The target is a virion structural protein, or possibly one domain of it. The site considered here spans several strands and the neighboring loops and helices, with a mix of hydrophobic, aromatic and acidic side chains.

Target sequence: MTIPQTALDQWLVDKGIRSAYEVNSGDCENFAMDHQEYIPGSEIIGTDNMLGWDTDYPGHIWLFDGSKHYDSEALEGVVDYLDLPIFKRYINRSSTNDAGNVSL

The binder is a nanobody (VHH) with this starting sequence: QVQLQESGGGLVQAGSSLRLACAATGSISDLNGVGWYRQAPGKQRGMVAIITRDDSTYYADSVKGRFTISRDNAKNTVYLQMNSLKPEDTATYYCHAISPGSGSTRKQIYVYWGQGTQVTVSS

Predicted complex (target, then binder):
């Protein structure tokens, strides 16, 4: 199952949002609600913590069909929710390994 | 509330096998994203293996063909059989699960992590 790129493209125009990336800066719940129909049987899920992780973790809301996780940046879904681009960006920000970087 | 408890880690030589177990309180068959992650010093925590509620399995490329995830719902336990271990597999291994959604119309999930079990593979 996938969310059609054409559905996302039209939704961005309708909402005045510039990109799938910007959806996840405040419109992730609206995206999930408006695209749930494309992933039948999916649930709208979210978390504002990752038990045992940094308290600066951003909240996020997305779709889960029992196997894959979907948001505006992952229309074909990912098995590991940590592969959602918003979470990959957060994890990469927390893990540094070069000039001025700190390994966490 | 779900609690996850890992066991089976240890120090082994390259080429050896280990079997990790993760016992859960409550019914593991009701949990999502059940599996194993690992974190080596200086690296990000990464997925090793996931077993879905329909028993589909997913593996990191680095462990495919060597590791096997399985689940025993009657024992509320998930296992990771690790064969042909390499020094690069040295890490703390964490059991992981996601609760089903609860609450109102938006389902807040909780992510559960075990405390971790150390696997050290010497060359």
């Amino acid at each position: 199952m996938t969310i059609p790129q054409t559905a996302l493209d039209q939704w961005l125009v309708d909402k005045g949002i510039r990109s799938a990336y910007e959806v996840n800066s405040g419109d992730c719940e609206n995206f999930a609600m408006d695209h749930q129909e494309y992933i039948p049987g999916s649930e709208i899920i979210g978390t504002d913590n990752m038990l045992g992780w940094d308290t600066d973790y951003p909240g996020h809301i997305w779709l889960f069909d029992g196997s894959k996780h979907y948001d505006s940046e992952a229309l074909e879904g990912v098995v590991d929710y940590l592969d959602l681009p918003i979470f990959k960006r957060y994890i990469n920000r927390s893990s540094t390994n070069d000039a001025g970087n700190v390994s966490l | 509330q779900v609690q996850l408890q890992e066991s089976g880690g240890g120090l082994v030589q390259a080429g050896s096998s280990l079997r990790l177990a993760c016992a859960a309180t409550g019914s593991i068959s009701d949990l999502n994203g059940v599996g194993w992650y690992r974190q080596a010093p200086g690296k990000q925590r990464g997925m090793v293996a996931i077993i879905t509620r329909d028993d589909s399995t997913y593996y990191a490329d680095s462990v495919k063909g060597r590791f096997t995830i399985s689940r025993d719902n009657a024992k509320n336990t998930v296992y990771l059989q690790m064969n042909s271990l390499k020094p690069e597999d040295t890490a703390t291994y964490y059991c992981h699960a996601i609760s089903p959604g609860s609450g109102s119309t938006r389902k807040q999930i909780y992510v559960y992590w075990g405390q971790g079990t150390q696997v050290t593979v010497s060359s």

Residues are numbered sequentially along each chain, without an antibody numbering scheme. All structures are predicted, and each effect comes from comparing computed interfaces rather than from measurement. Every round modifies the template, meaning the best design so far. Initially this is the starting nanobody, which cannot be placed reliably on the target.

Round 1 combines Y58->W in CDR2 with H96->F in CDR3, and the pair is predicted to be deleterious. Both substitutions enlarge an aromatic side chain, but neither design docks convincingly, so contacts cannot explain the result.

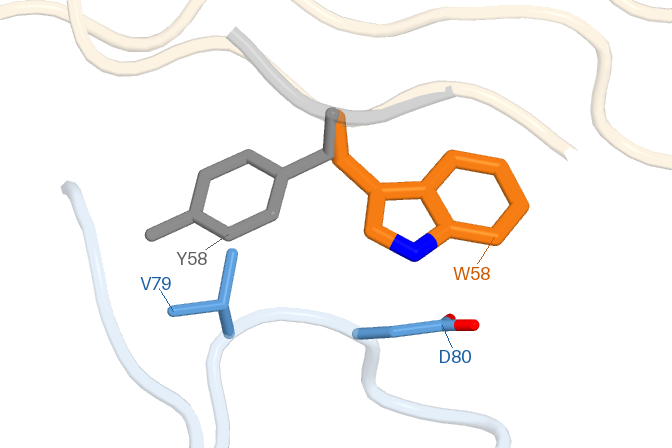
Y58->W near target V79 and D80, with the old binder laid onto the new pose (old side chain gray, new one orange, target residues blue). Throughout, dashed lines are the polar contacts of just the one model drawn; a bond that most other predictions lack is treated as absent in the text.

In round 2, Y58->L together with Q108->N in CDR3 ranks lower than the template. One removes a ring and the other shortens an amide side chain, and the binder's placement stays uncertain.

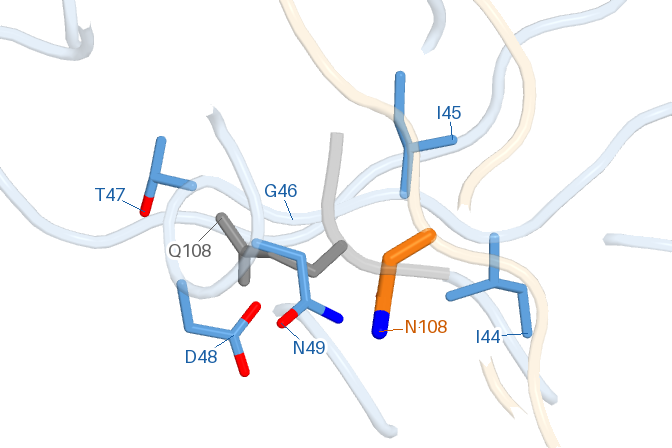
Q108->N beside target residues I44 to N49.

Round 3 tries Y58->F alone, which is expected to hurt. Only the hydroxyl is removed, though without a dependable pose no partner can be assigned to it.

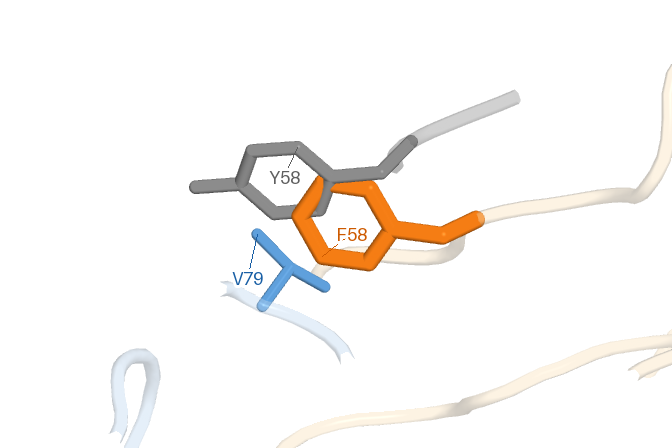
Y58->F near target V79.

I50->Y in CDR2, the substitution of round 4, is computed to be unfavorable. A branched aliphatic side chain becomes a larger phenol, and the complex is again too uncertain to interpret.

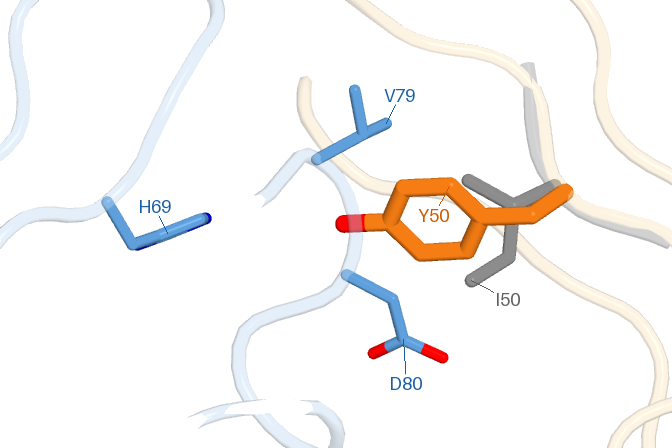
I50->Y near target H69, V79 and D80, with the old binder laid onto the new pose.

Round 5 changes two CDR2 neighbors, T52->V and R53->K, and ranks lower. The pair trades a hydroxyl for a methyl and keeps the positive charge, with no clear binding mode emerging. The starting sequence remains the template.

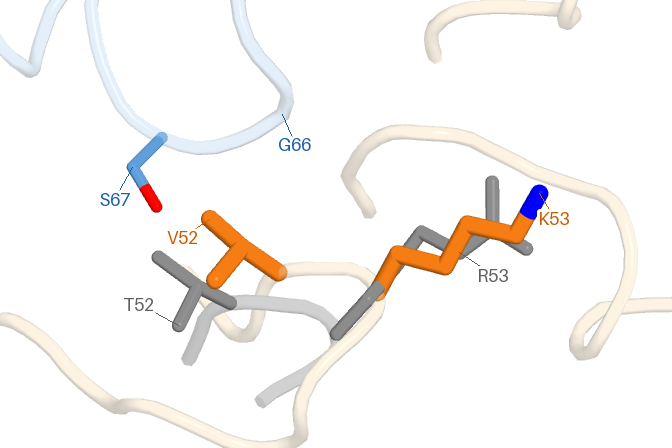
T52->V and R53->K near target G66 and S67.

Round 6 pairs T52->N with P100->I in CDR3 and is predicted to be beneficial. The nanobody now takes a defined position. Its N52 rests against target S67 and hydrogen-bonds to it, while its I100 lies on target I45 and F64. Isoleucine plausibly suits that hydrophobic patch, and removing proline may free the loop's backbone, but the two substitutions' contributions cannot be separated. Both enter the template.

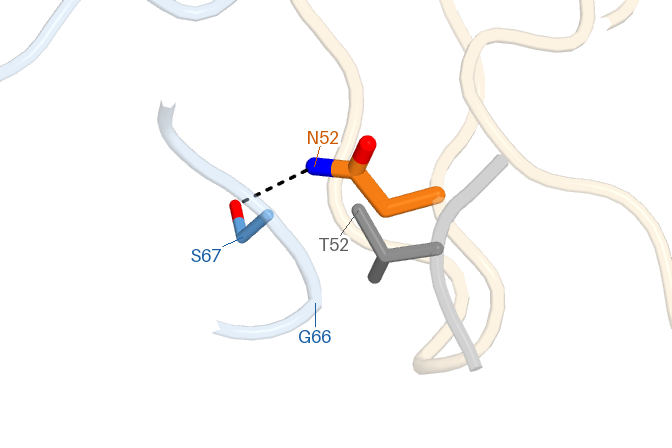
T52->N beside target G66 and S67.

In round 7, K107->N in CDR3 is expected to hurt. Binder K107 lies along target E43 and forms a salt bridge with it, while its backbone hydrogen-bonds to that of target I44 and G46. Asparagine keeps the backbone pairing but offers E43 only a neutral hydrogen bond, so the lost charge pair is a likely cause. Elsewhere, binder V111 reaches target Y81 and binder Y37 leaves target L82.

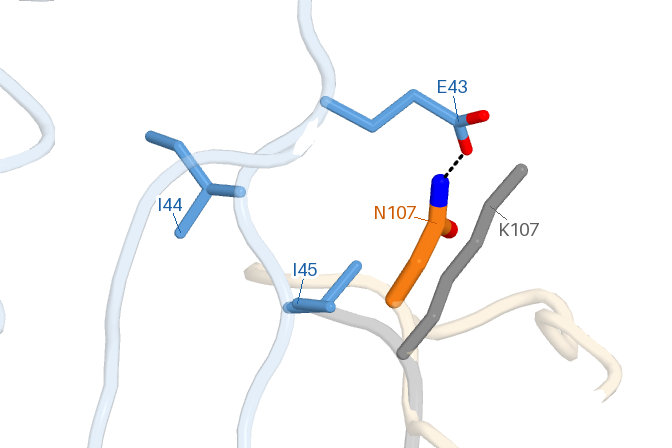
K107->N beside target E43, I44 and I45.

Round 8 makes H96->Q and R106->H in CDR3, a combination computed to be unfavorable. In the template, binder H96 only grazes target Y81, whereas binder R106 contacts target E29 and I61 and forms salt bridges with E29 and D48. The variant no longer docks reliably. Losing the arginine's interactions may be responsible, although neither substitution is tested alone.

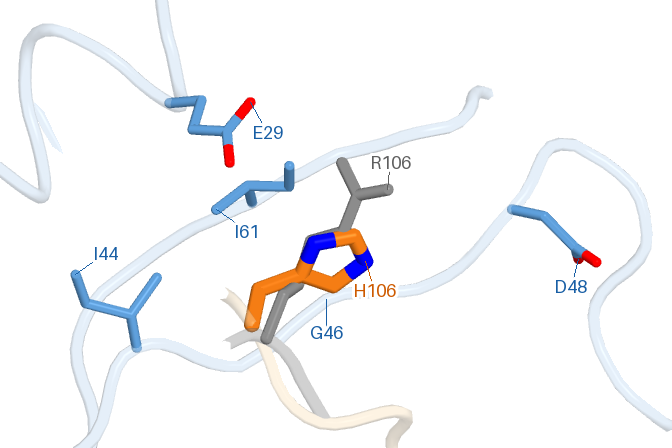
R106->H among target E29, I44, D48 and I61.

With I109->L in CDR3, round 9 ranks higher. Either residue makes a backbone hydrogen bond to target G46 and touches target T47 and W62, but leucine also reaches target Y81. Moving the branch one carbon outward seems to fit this aromatic surface better at the same size. L109 is carried forward.

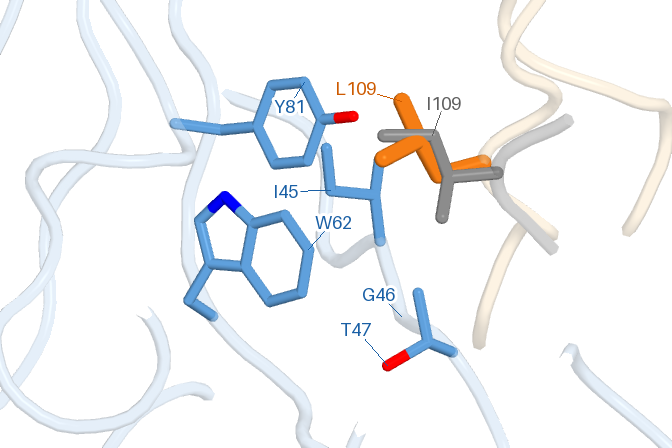
I109->L among target G46, T47, W62 and Y81.

Round 10 tests Q108->L, which is predicted to be neutral. The glutamine hydrogen-bonds to the backbone of target G46, while leucine merely brushes target G46 and D48. Binder R106 also loses its contact with target I44 and its salt bridge to D48, and binder L109 parts from target T47. The contacts do not explain why these losses cost so little. The template keeps Q108.

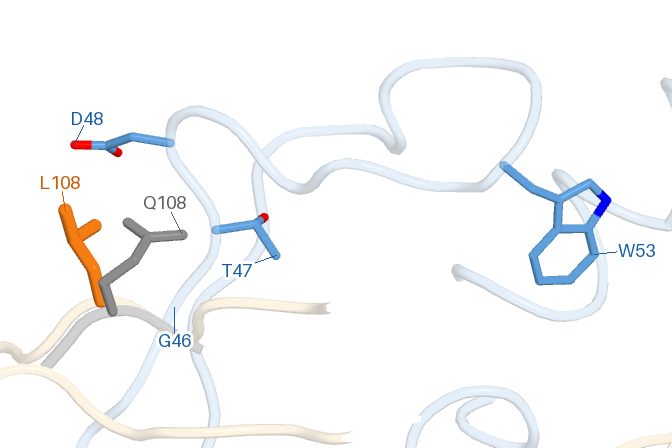
Q108->L near target G46, D48 and W53.

Round 11 brings I98->L and R106->Y, both in CDR3, and is expected to help. Binder position 98 sits against target Y81 before and after. At binder position 106, arginine touches target I44 and I61 and pairs with the charge of D48. Tyrosine hydrogen-bonds to D48 instead and extends the packing to target I45 and G46. That broader coverage may outweigh the salt bridge, though L98 could also contribute. Both join the template, despite lost contacts from binder I50, Q108 and L109 to target D80, G46 and T47, respectively.

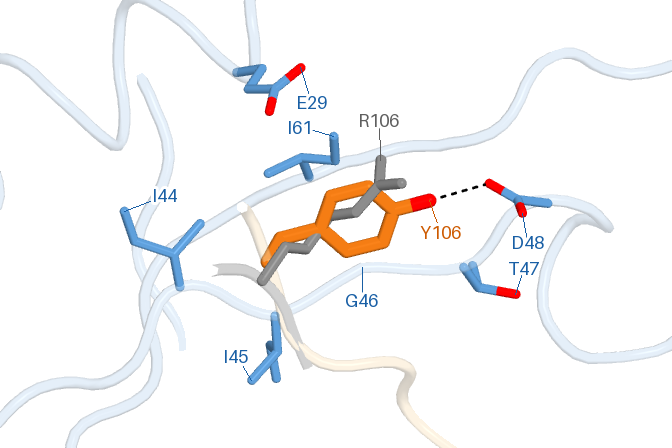
R106->Y among target I44, I45, G46, D48 and I61.

In round 12, N32->M in CDR1 plus K107->Y ranks far lower. Methionine touches target F64 just as asparagine does. Binder Y107 preserves the backbone pairing and still lies on target E43, but cannot form the salt bridge. Binder Q108 regains its hydrogen bond to target G46 without rescuing the design. As in round 7, the result suggests that the lysine's charge matters, although M32 may share the blame.

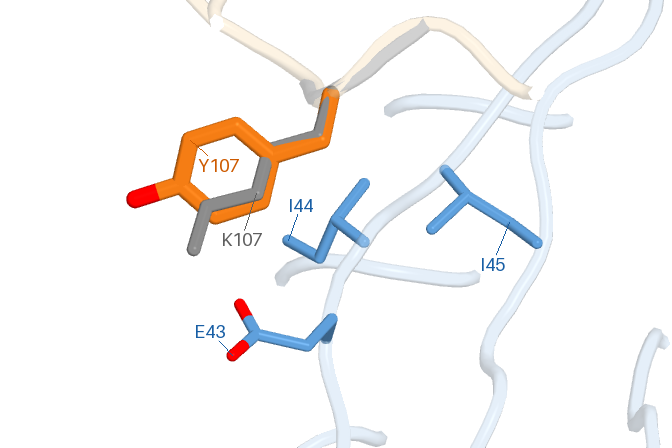
K107->Y beside target E43, I44 and I45.

Round 13 combines Y58->R with L109->F and is predicted to be strongly deleterious. Binder R58 retains the contact with target V79 and adds a hydrogen bond to target S67. Binder F109 keeps leucine's contacts, here target I45, G46 and W62, and adds H69 and Y81. However, binder N52 loses its hold on target S67, and binder N32 leaves target F64. The arginine may compete with N52, or the larger ring may shift the binder.

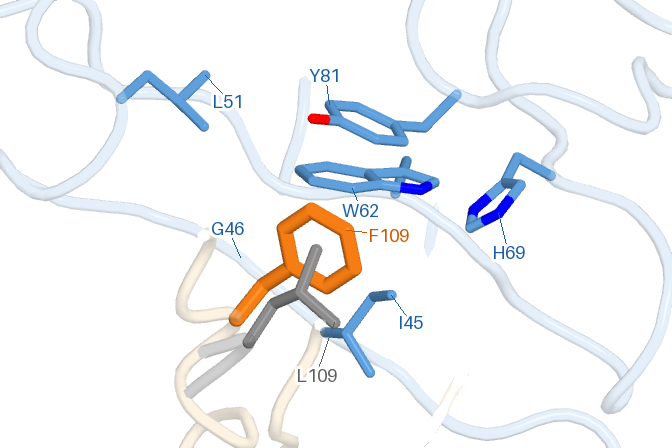
L109->F among target I45, W62, H69 and Y81.

L98->I and Y106->P, made together in round 14, rank about level with the template. Binder position 98 stays on target Y81. Proline retains packing against target I44, I45 and I61 but gives up G46 and the hydrogen bond to D48. The hydrogen bond from binder N52 to target S67 also goes. New contacts from binder R45, T105 and L109 to target L104, I44 and Y81, respectively, may compensate. The template is unchanged.

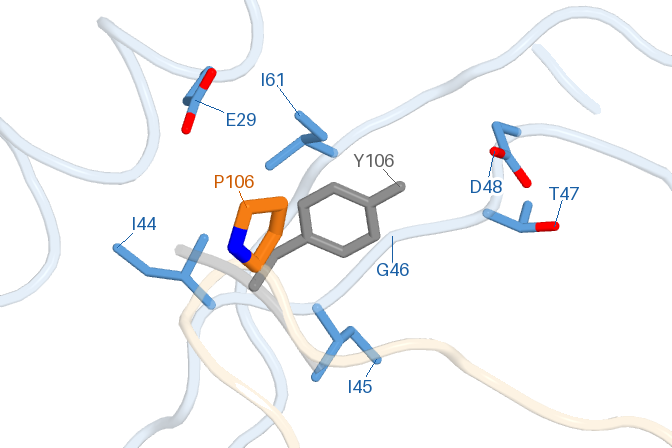
Y106->P among target I44, I45, D48 and I61.

Round 15 introduces N32->L and, in CDR3, V111->P, which together are computed to be unfavorable. Leucine maintains the contact with target F64, while binder position 111 moves from target Y81 to M50. Binder I50 and Y58 gain contacts with target D80 and S67, but binder I100 slips off F64 and binder N52 loses its hydrogen bond. Poorer coverage of the target's aromatic rings is one possible cause.

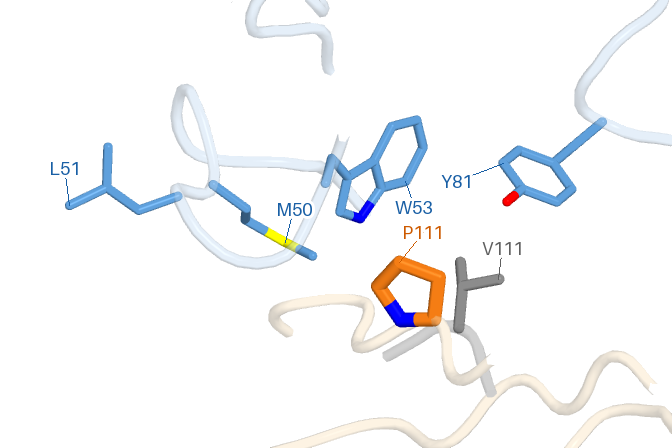
V111->P near target M50, L51, W53 and Y81.

Round 16 makes N32->A and G33->T in CDR1, and the pair is predicted to be beneficial. Where asparagine packed against target F64, alanine only skims F64 and G66. Threonine lightly touches F64, where glycine had no steady partner. The gains lie elsewhere: binder I100 meets target E43, binder V111 meets target G52, and framework W113 hydrogen-bonds to the backbone of target L51. Binder N52 loses its hydrogen bond, and binder K107 loses its packing on E43 but keeps the salt bridge. The CDR1 pair may act indirectly, by letting the binder settle differently. Both substitutions are kept.

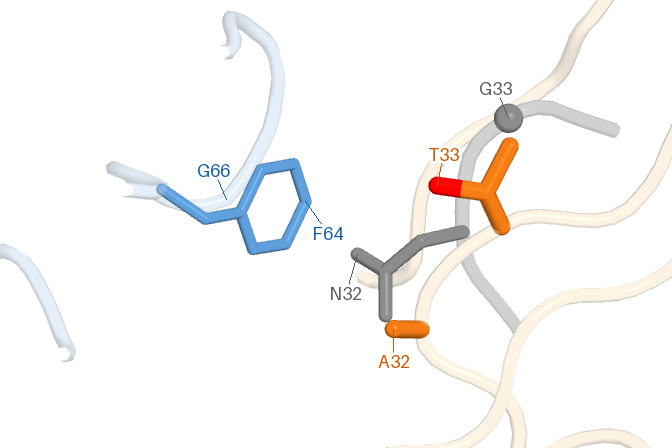
N32->A and G33->T near target F64 and G66.

The best design overall comes from round 16 and ranks far higher than the start, with a confidently predicted interface. It carries N32->A, G33->T, T52->N, I98->L, P100->I, R106->Y and I109->L.

Final sequence: QVQLQESGGGLVQAGSSLRLACAATGSISDLATVGWYRQAPGKQRGMVAIINRDDSTYYADSVKGRFTISRDNAKNTVYLQMNSLKPEDTATYYCHALSIGSGSTYKQLYVYWGQGTQVTVSS

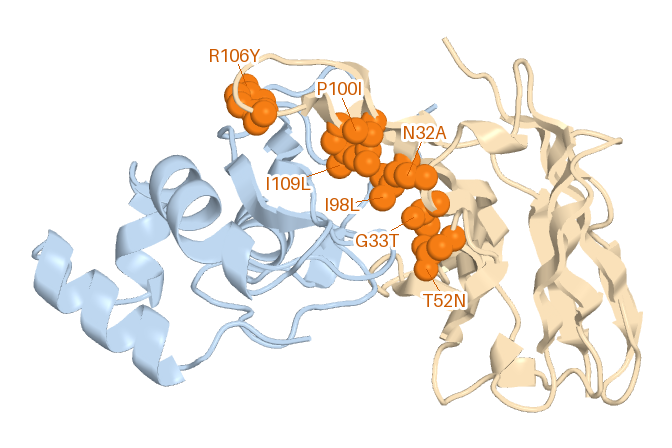
The final complex, with the target pale blue, the binder pale orange and side chains that differ from the start as orange spheres.

The predictions favor a binder whose CDR3 pairs with the target strand at I44 and G46, through the backbone of binder positions 107 and 109. Around that pairing, they favor lysine at 107 opposite target E43 and a residue at 106 that covers target I44, I45 and I61, such as tyrosine. Medium aliphatic side chains suit the aromatic surfaces: binder I100 on target F64, binder L109 on target W62, and binder L98 and V111 on target Y81. At the edge, the preferred binder has A32 with T33 near target F64, N52 on target S67, and I50 and Y58 on target V79. Framework Y37, Q44 and W113 add hydrogen bonds to target D80, N92 and L51.

The predictions argue against removing the charge at binder position 107 or replacing binder Y58. Phenylalanine at 109, proline at 111, histidine at 106, replacements of H96 and larger hydrophobic residues at 32 also look best avoided in the binder, though each is tested only alongside another substitution.